# Substitutions in a minibinder against a Marinobacter STAS domain protein

An arginine stands out on the helical face of this target, a STAS domain-containing protein from Marinobacter, beside a stretch of leucines and serines. A 63-residue minibinder lies across that face. All structures and binding effects here are computed, so however plausible they look, they remain predictions.

Target sequence: MTDRAAPSISQQGGGTLAVSGYVTADNVVGLRNQGEQRLGAINSAHGEVEINLTGVENAHSILLSLLLCWQRAAIARHQTLIYSGISERLLSLSTLSGLNQHLPGFDRAPAVRTDALPDVPSEQRVQEH

Starting binder: SAFERFIQEFLQGGGSASSKAEIEAMLALFRRALEEGKGLSEEQAEVLRNLIALFEAELKEAQ

Co-folded model of the target and the binder:
């Protein structure tokens, strides 16, 4: 008996899906398959899909792997997917692996370290190797 | 980096196919990334291992 909510992905209306629950290695395959089914059922005339993660109860690298699978499925279906409701811990995990650049919506989470790039041309050279 | 190239290849690899051959090709890709990505961070390696586990589970169900 688990005392955590089983994970699921449900349609919230229009092109918005919501994920809830505690994601583990034991339940992630079923959740992946559910999300792929939901993506396939969305009318592609909108072209945009949002997957809201606010209801996810944990932050774990397996969730990042799951989100990559759903992004891959959306790309193959020519859907424009965006993730939302991203926890601070999940964002941190994505940044450490560099996946924030590949998971849409992760680059708009609270970014406190936008090193200000100068408006100078990129002719700044690193002269040392 | 090798990790970033792997992720781009994975995302562009046609994500709807579930044939045994395609799953095995993805597994080979993931395992190669782990073997060749000796400079992978712990987080990157764990992402790849989780992808392997996901696709191995799918392969067993396809049999």
């Amino acid at each position: 008996m688990t005392d955590r909510a089983a994970p699921s992905i449900s349609q919230q209306g229009g092109g918005t899906l919501a994920v809830s629950g505690y994601v583990t290695a034991d339940n992630v395959v079923g959740l992946r398959n559910q999300g792929e089914q939901r993506l396939g059922a969305i009318n592609s005339a909108h072209g945009e899909v949002e997957i809201n993660l606010t209801g996810v109860e944990n932050a774990h690298s397996i969730l990042l792997s799951l989100l990559l699978c759903w992004q891959r499925a959306a790309i193959a279906r020519h859907q424009t997917l965006i993730y939302s409701g991203i926890s601070e811990r999940l964002l941190s995990l994505s940044t450490l692996s560099g996946l924030n650049q590949h998971l849409p919506g992760f680059d708009r989470a609270p970014a406190v370290r936008t090193d200000a790039l100068p408006d100078v041309p990129s002719e700044q050279r690193v002269q040392e190797h | 980096s090798a990790f970033e190239r792997f992720i781009q290849e994975f995302l562009q690899g046609g994500g709807s196919a579930s044939s045994k051959a395609e799953i095995e090709a993805m597994l080979a890709l993931f395992r190669r990334a782990l073997e060749e990505g000796k400079g992978l961070s712990e987080e990157q390696a764990e992402v790849l291992r989780n992808l392997i586990a996901l696709f191995e589970a799918e392969l067993k169900e396809a049999q």

The binder's first helix meets the target's Arg72, Leu68, Leu99 and His102, while its third runs from Ser97 past Ser65 to Arg32. Each candidate is compared with the reference, the best design so far. Substituted residues always belong to the binder, and the partners they touch belong to the target.

## E46A and E61D

In the third helix, Glu46 hydrogen-bonds to the target's Ser61, and Glu61 grazes Val29 and Asn33. The pair is predicted to be tolerated. Ala46 hardly reaches Ser61 and Asp61 has no stable partner, so that hydrogen bond seems dispensable.

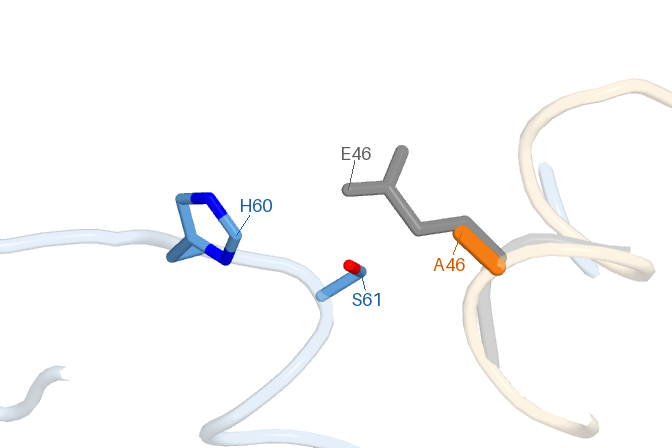
E46A near the target's His60 and Ser61, with the old side chain gray, the new one orange and target residues blue. Here and below, any dashes link polar atoms that lie close in one sampled model; the text goes by what most predictions agree on, which may be fewer bonds.

## N50F

Asn50, in the middle of the third helix, hydrogen-bonds to Ser61 and rests against Ile62. Predicted affinity stays about level. The phenylalanine lies against both residues, perhaps replacing the polar bond with packing of similar value.

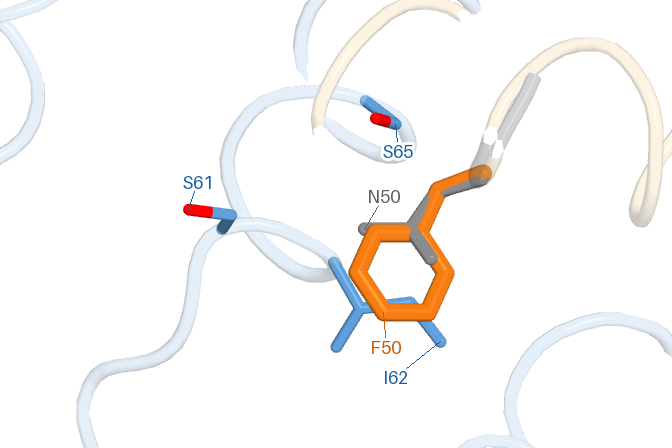
N50F with the target's Ser61, Ile62 and Ser65.

## E4D and E61L

Glu4, in the first helix, brushes Gln101 and His102, while Glu61 is only just in reach of Val29 and Asn33. The predicted effect is neutral. Asp4 and the binder's Gln8 both gain hydrogen bonds to His102, apparently to little advantage, and Leu61 finds no lasting contact.

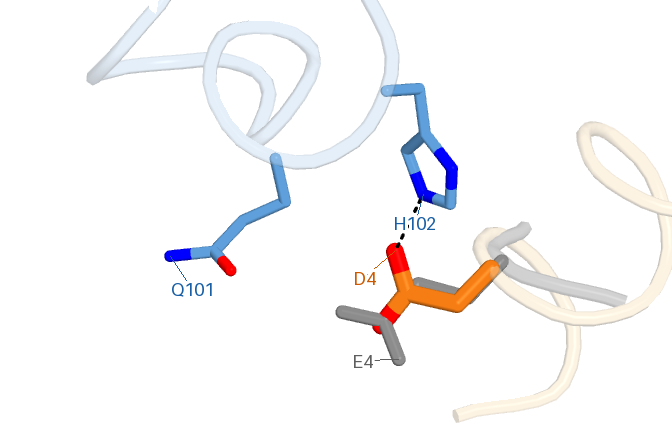
E4D beside the target's Gln101 and His102.

## V47I

Val47, in the third helix, touches Leu99 and makes a backbone hydrogen bond to Ser65. This candidate comes out even in the prediction. Isoleucine keeps those contacts and adds Ser61 and Leu64, so there appears to be room for its extra carbon but little reward.

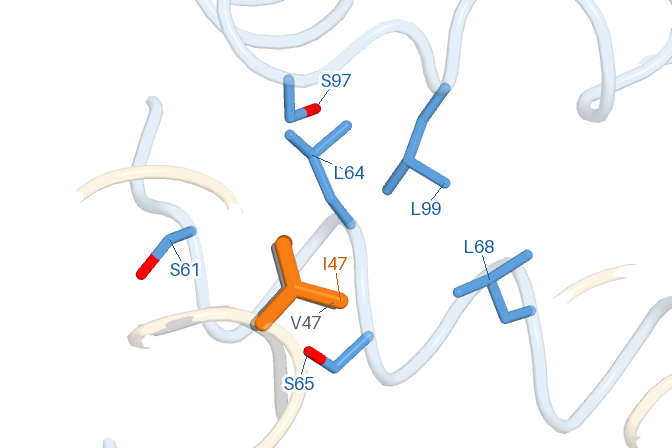
V47I among the target's Ser61, Leu64, Ser65, Leu68, Ser97 and Leu99.

## L54F

Further along that helix, Leu54 sits against Val28, Val29 and Ser65, with a backbone hydrogen bond to Arg32. The substitution is predicted to be tolerated. The ring extends to Ile62 and Cys69 while the Arg32 bond disappears, possibly an even trade.

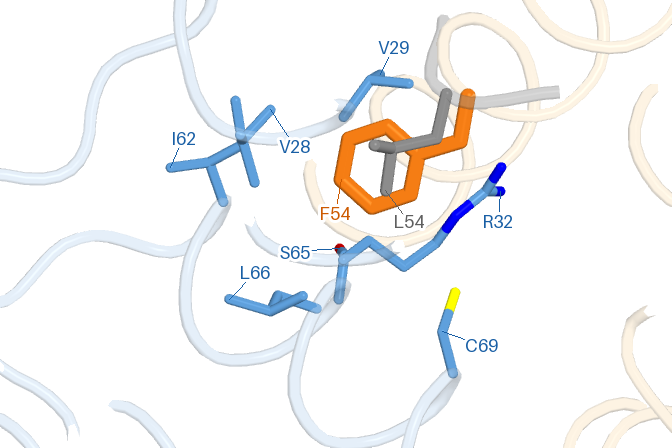
L54F with the target's Val28, Val29, Arg32, Ile62, Ser65, Leu66 and Cys69.

## I7S and L54V

Ile7, in the first helix, covers Leu68, Leu99 and His102, and Leu54 meets Val28, Val29, Ser65 and Arg32. Predicted affinity hardly moves. Ser7 retains only His102 and Val54 only the valines, although the binder's Leu11 now reaches His102. The contacts do not explain why so much lost packing costs so little.

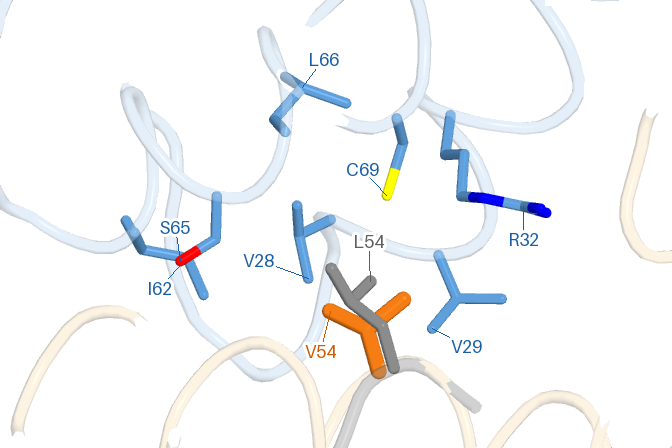
L54V facing the target's Val28, Val29, Arg32, Ile62, Ser65 and Cys69.

## G15S

Gly15, in the loop after the first helix, skims Ala76. The prediction shows no real change. Serine only grazes Arg72 and Ala76, probably too lightly to matter.

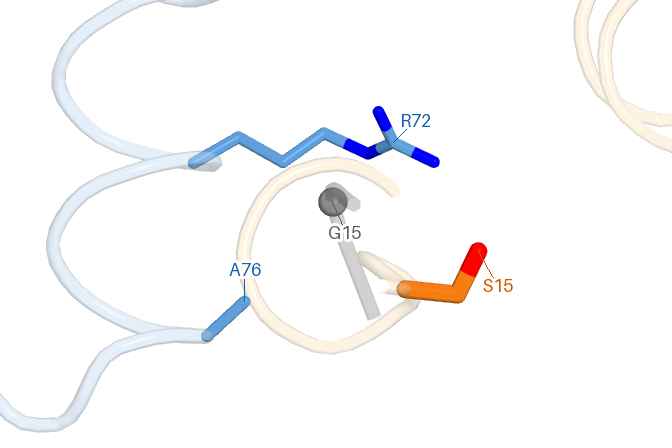
G15S near the target's Arg72 and Ala76.

## I7V and L54F

Ile7 contacts Leu68, Leu99 and His102, while Leu54 contacts Val28, Val29, Ser65 and Arg32. Together the substitutions are predicted to be tolerated. Val7 gives up Leu68, and Phe54 gains Ile62 but loses the Arg32 bond. Both positions seem flexible about size.

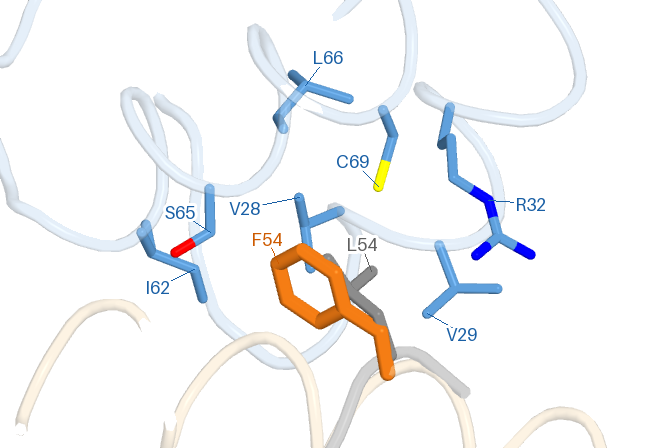
L54F, from the candidate with I7V, near the target's Val28, Val29, Ile62 and Ser65.

## M26E and V47I

Met26, in the second helix, makes only glancing contact with Arg72, and Val47 meets Leu99 and Ser65. This candidate comes out ahead in the prediction and becomes the reference, carrying both substitutions forward. Glu26 forms a salt bridge with Arg72, and Ile47 adds Leu64. Since V47I alone was neutral, the new charge pair is the likelier cause.

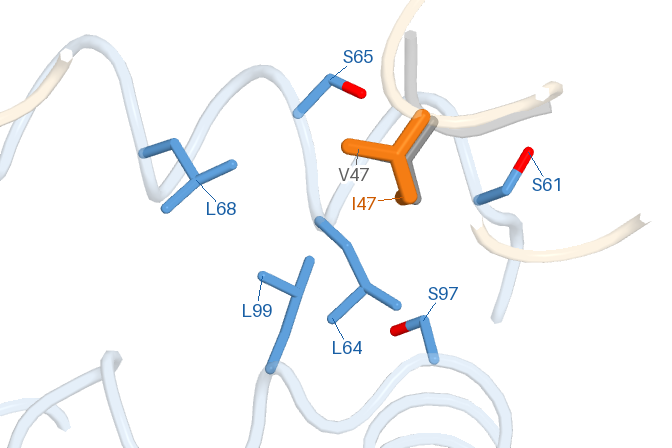
V47I, from the candidate with M26E, near the target's Leu64, Ser65 and Leu99.

## Q8P

Gln8 leans on His102 from the first helix. The predicted effect is negligible, and proline keeps that contact. Proline usually strains a helix, and the contacts do not show why it is accepted here.

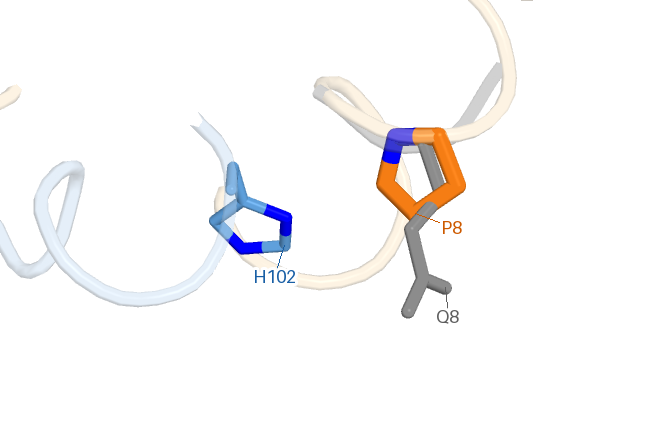
Q8P beside the target's His102.

## E26D and E61V

Glu26 pairs with Arg72, and Glu61 lightly touches Val29 and Asn33. Predicted affinity is essentially unchanged. Asp26 preserves the salt bridge, suggesting that charge matters more than length, while Val61 has no consistent partner.

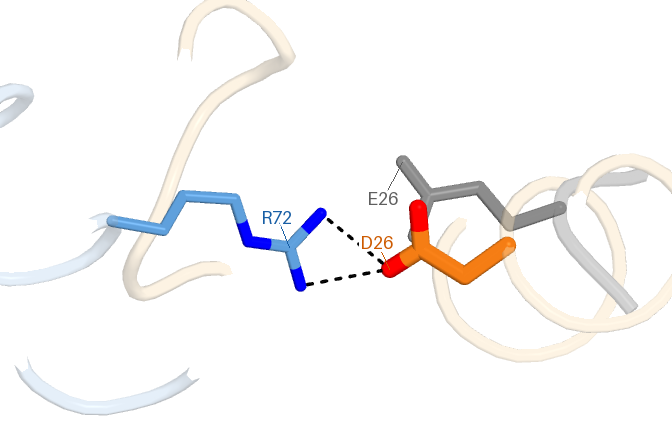
E26D opposite the target's Arg72.

## L11P and L51K

Leu11, in the first helix, nestles against Leu68, Gln71 and Arg72, and Leu51, in the third, rests on Ser65. The pair is predicted to be severely damaging and is dropped. The binder can no longer be placed reliably on the target. Proline may distort the helix, or lysine may bring a charge into a tightly packed spot, but their effects cannot be separated.

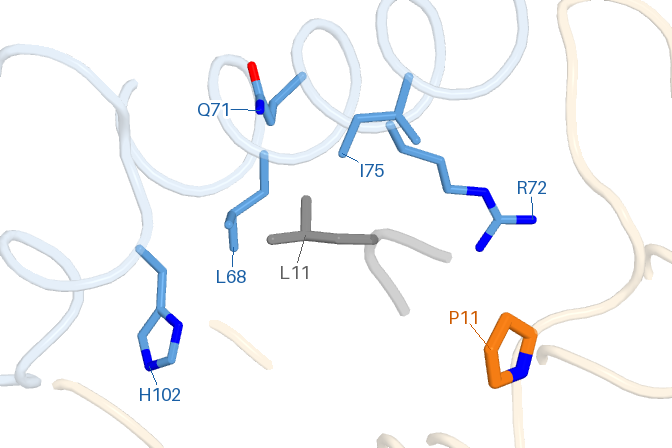
L11P, overlaid on the earlier design's pose, with the target's Leu68, Gln71, Arg72, Ile75 and His102.

## E58R

Glu58, late in the third helix, formed a salt bridge with Arg32 in the starting design but scarcely touches it in the reference. The predicted effect is positive, and this candidate becomes the reference. Arg58 lies against Arg32 and forms a salt bridge with Glu36, while the binder's Glu61 gains a hydrogen bond to Asn33. These gains presumably outweigh the repulsion between the arginines.

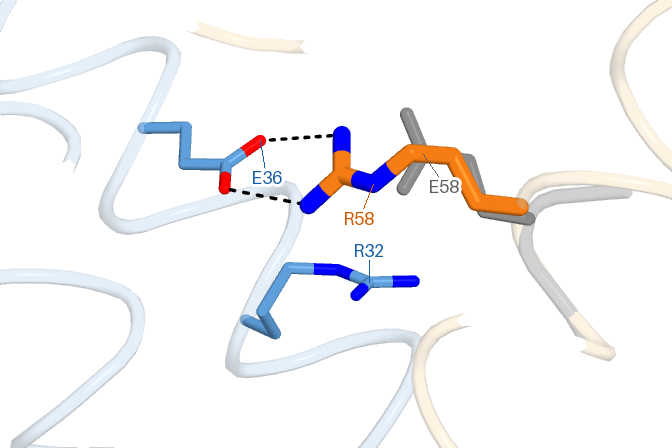
E58R with the target's Arg32 and Glu36.

## N50F

In the current reference, Asn50 hydrogen-bonds to Ser61 and Ser65 and touches Ile62. The candidate finishes level in the prediction. Phe50 spreads over His60, Ser61 and Ile62, so packing again seems to compensate for lost hydrogen bonds.

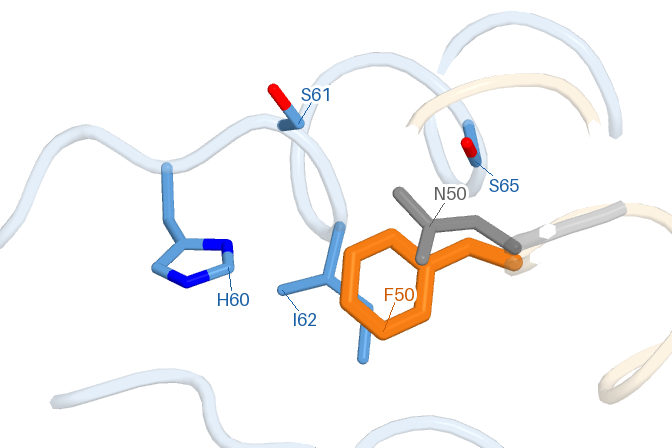
N50F against the target's His60, Ser61, Ile62 and Ser65.

## G15E and L51T

Gly15 sits at the fringe of Arg72 and Ala76, and Leu51 lies on Ser65. Predicted affinity is lower, so neither substitution is kept. Glu15 gains a salt bridge with Arg77 and Thr51 hydrogen-bonds to Ser65, but the binder's Gln8 loses His102, and Ile47 and Asn50 lose contacts with Ser61. Removing leucine's nonpolar bulk or glycine's flexibility could be responsible.

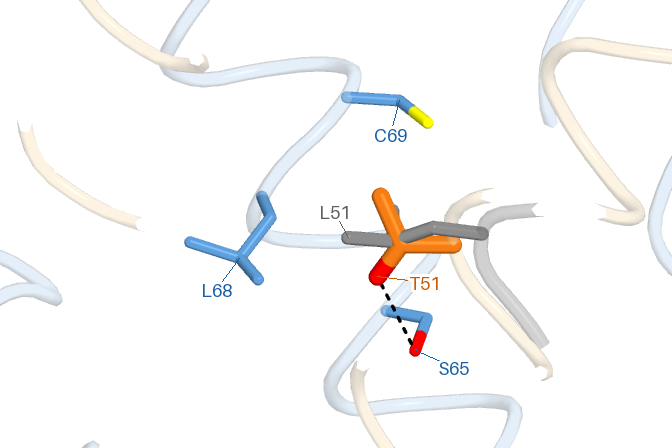
L51T near the target's Ser65, Leu68 and Cys69.

## G13S and E43L

The backbone of Gly13, in the loop, hydrogen-bonds to Arg72, and Glu43, early in the third helix, touches Leu96 and Ser97. The combination is predicted to be tolerated. Ser13 loses the hydrogen bond while Leu43 adds Leu93, so the effects could be cancelling or simply small.

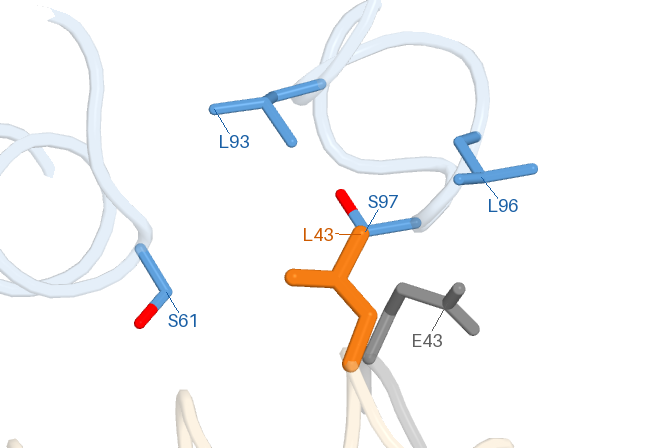
E43L with the target's Ser61, Leu93, Leu96 and Ser97.

## G13S

Here only Gly13, with its backbone bond to Arg72, is replaced. Predicted affinity holds steady. Serine barely reaches the arginine, which suggests that this bond contributes little.

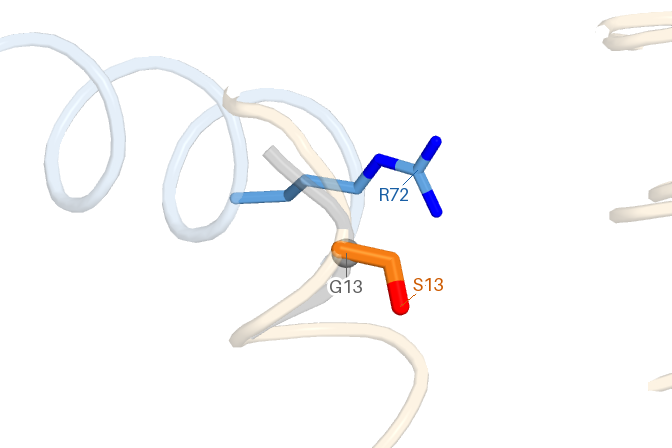
G13S beside the target's Arg72.

## E26M

Glu26, the salt-bridge partner of Arg72, returns to the original methionine. The candidate comes out behind in the prediction, and the reference keeps its glutamate. Met26 merely brushes Arg72. This isolates position 26 and supports the charge pair as the source of the earlier gain.

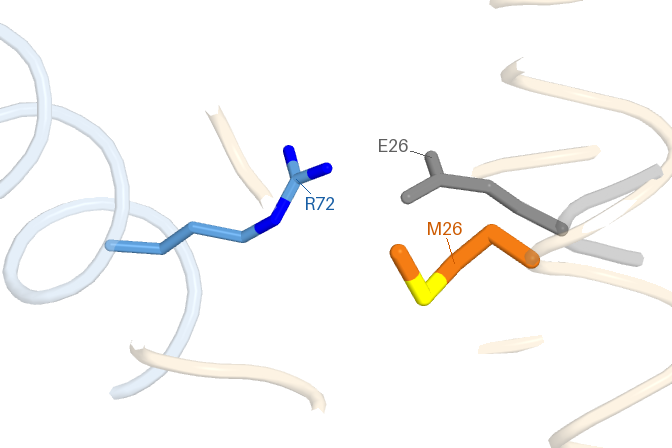
E26M opposite the target's Arg72.

## E43L

Glu43, which rests on Leu96 and Ser97, is now replaced alone. The predicted effect is neutral. Leucine adds Leu93 and the binder's Leu51 gains Leu68, but Ile47 loses Ser61 and Leu64, so packing seems to shift without improving.

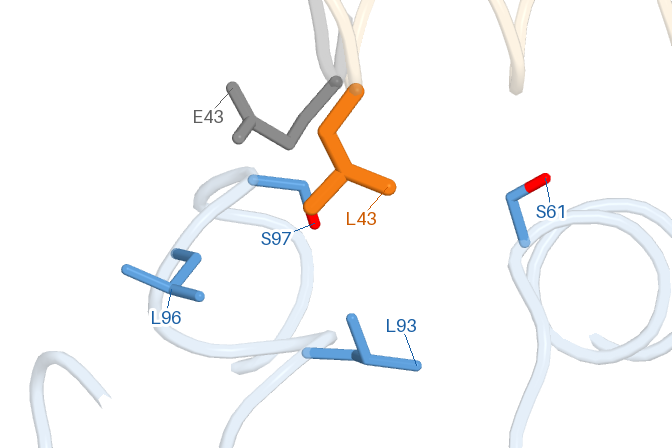
E43L alone, near the target's Ser61, Leu93, Leu96 and Ser97.

## What this target wants from a binder

The best design carries M26E, V47I and E58R. Its modelled interface is confident, and its predicted affinity is much higher than that of the starting binder.

Final binder: SAFERFIQEFLQGGGSASSKAEIEAELALFRRALEEGKGLSEEQAEILRNLIALFEARLKEAQ

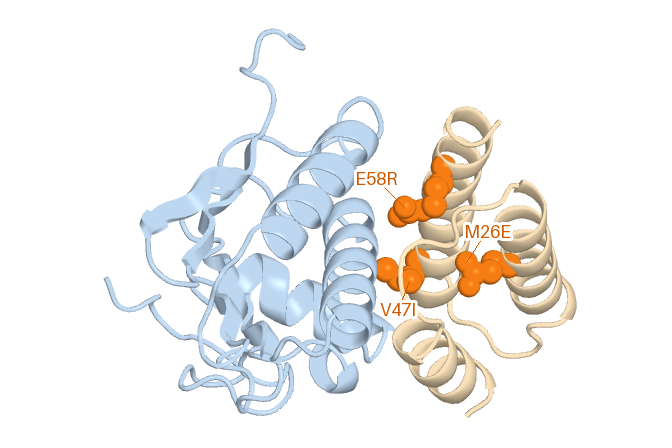
The final complex, with the target pale blue, the binder pale orange and the side chains that differ from the start as orange spheres.

The predictions favor well-placed charges around a largely nonpolar center. Binder position 26 needs an acid, glutamate or aspartate, facing the target's Arg72. At position 58 they prefer arginine, which reaches the target's Glu36, over glutamate.

In the center, the binder's Phe3, Ile7, Phe10, Leu11 and Ile47 cover the target's Leu64, Leu68, Cys69 and Leu99, while the binder's Leu51 and Leu54 rest on Ser65 and the valines at 28 and 29. Larger nonpolar side chains at binder positions 47, 50 and 54 bring no clear predicted gain, and the substitutions tried at 4, 7, 8, 13, 43, 46 and 61 are tolerated.

The predictions argue against removing the acid at 26 and for keeping leucine at 11 and 51. Both candidates with a polar or charged residue at 51 fall behind, although each carries another substitution, proline at 11 or glutamate at 15, that may account for the loss.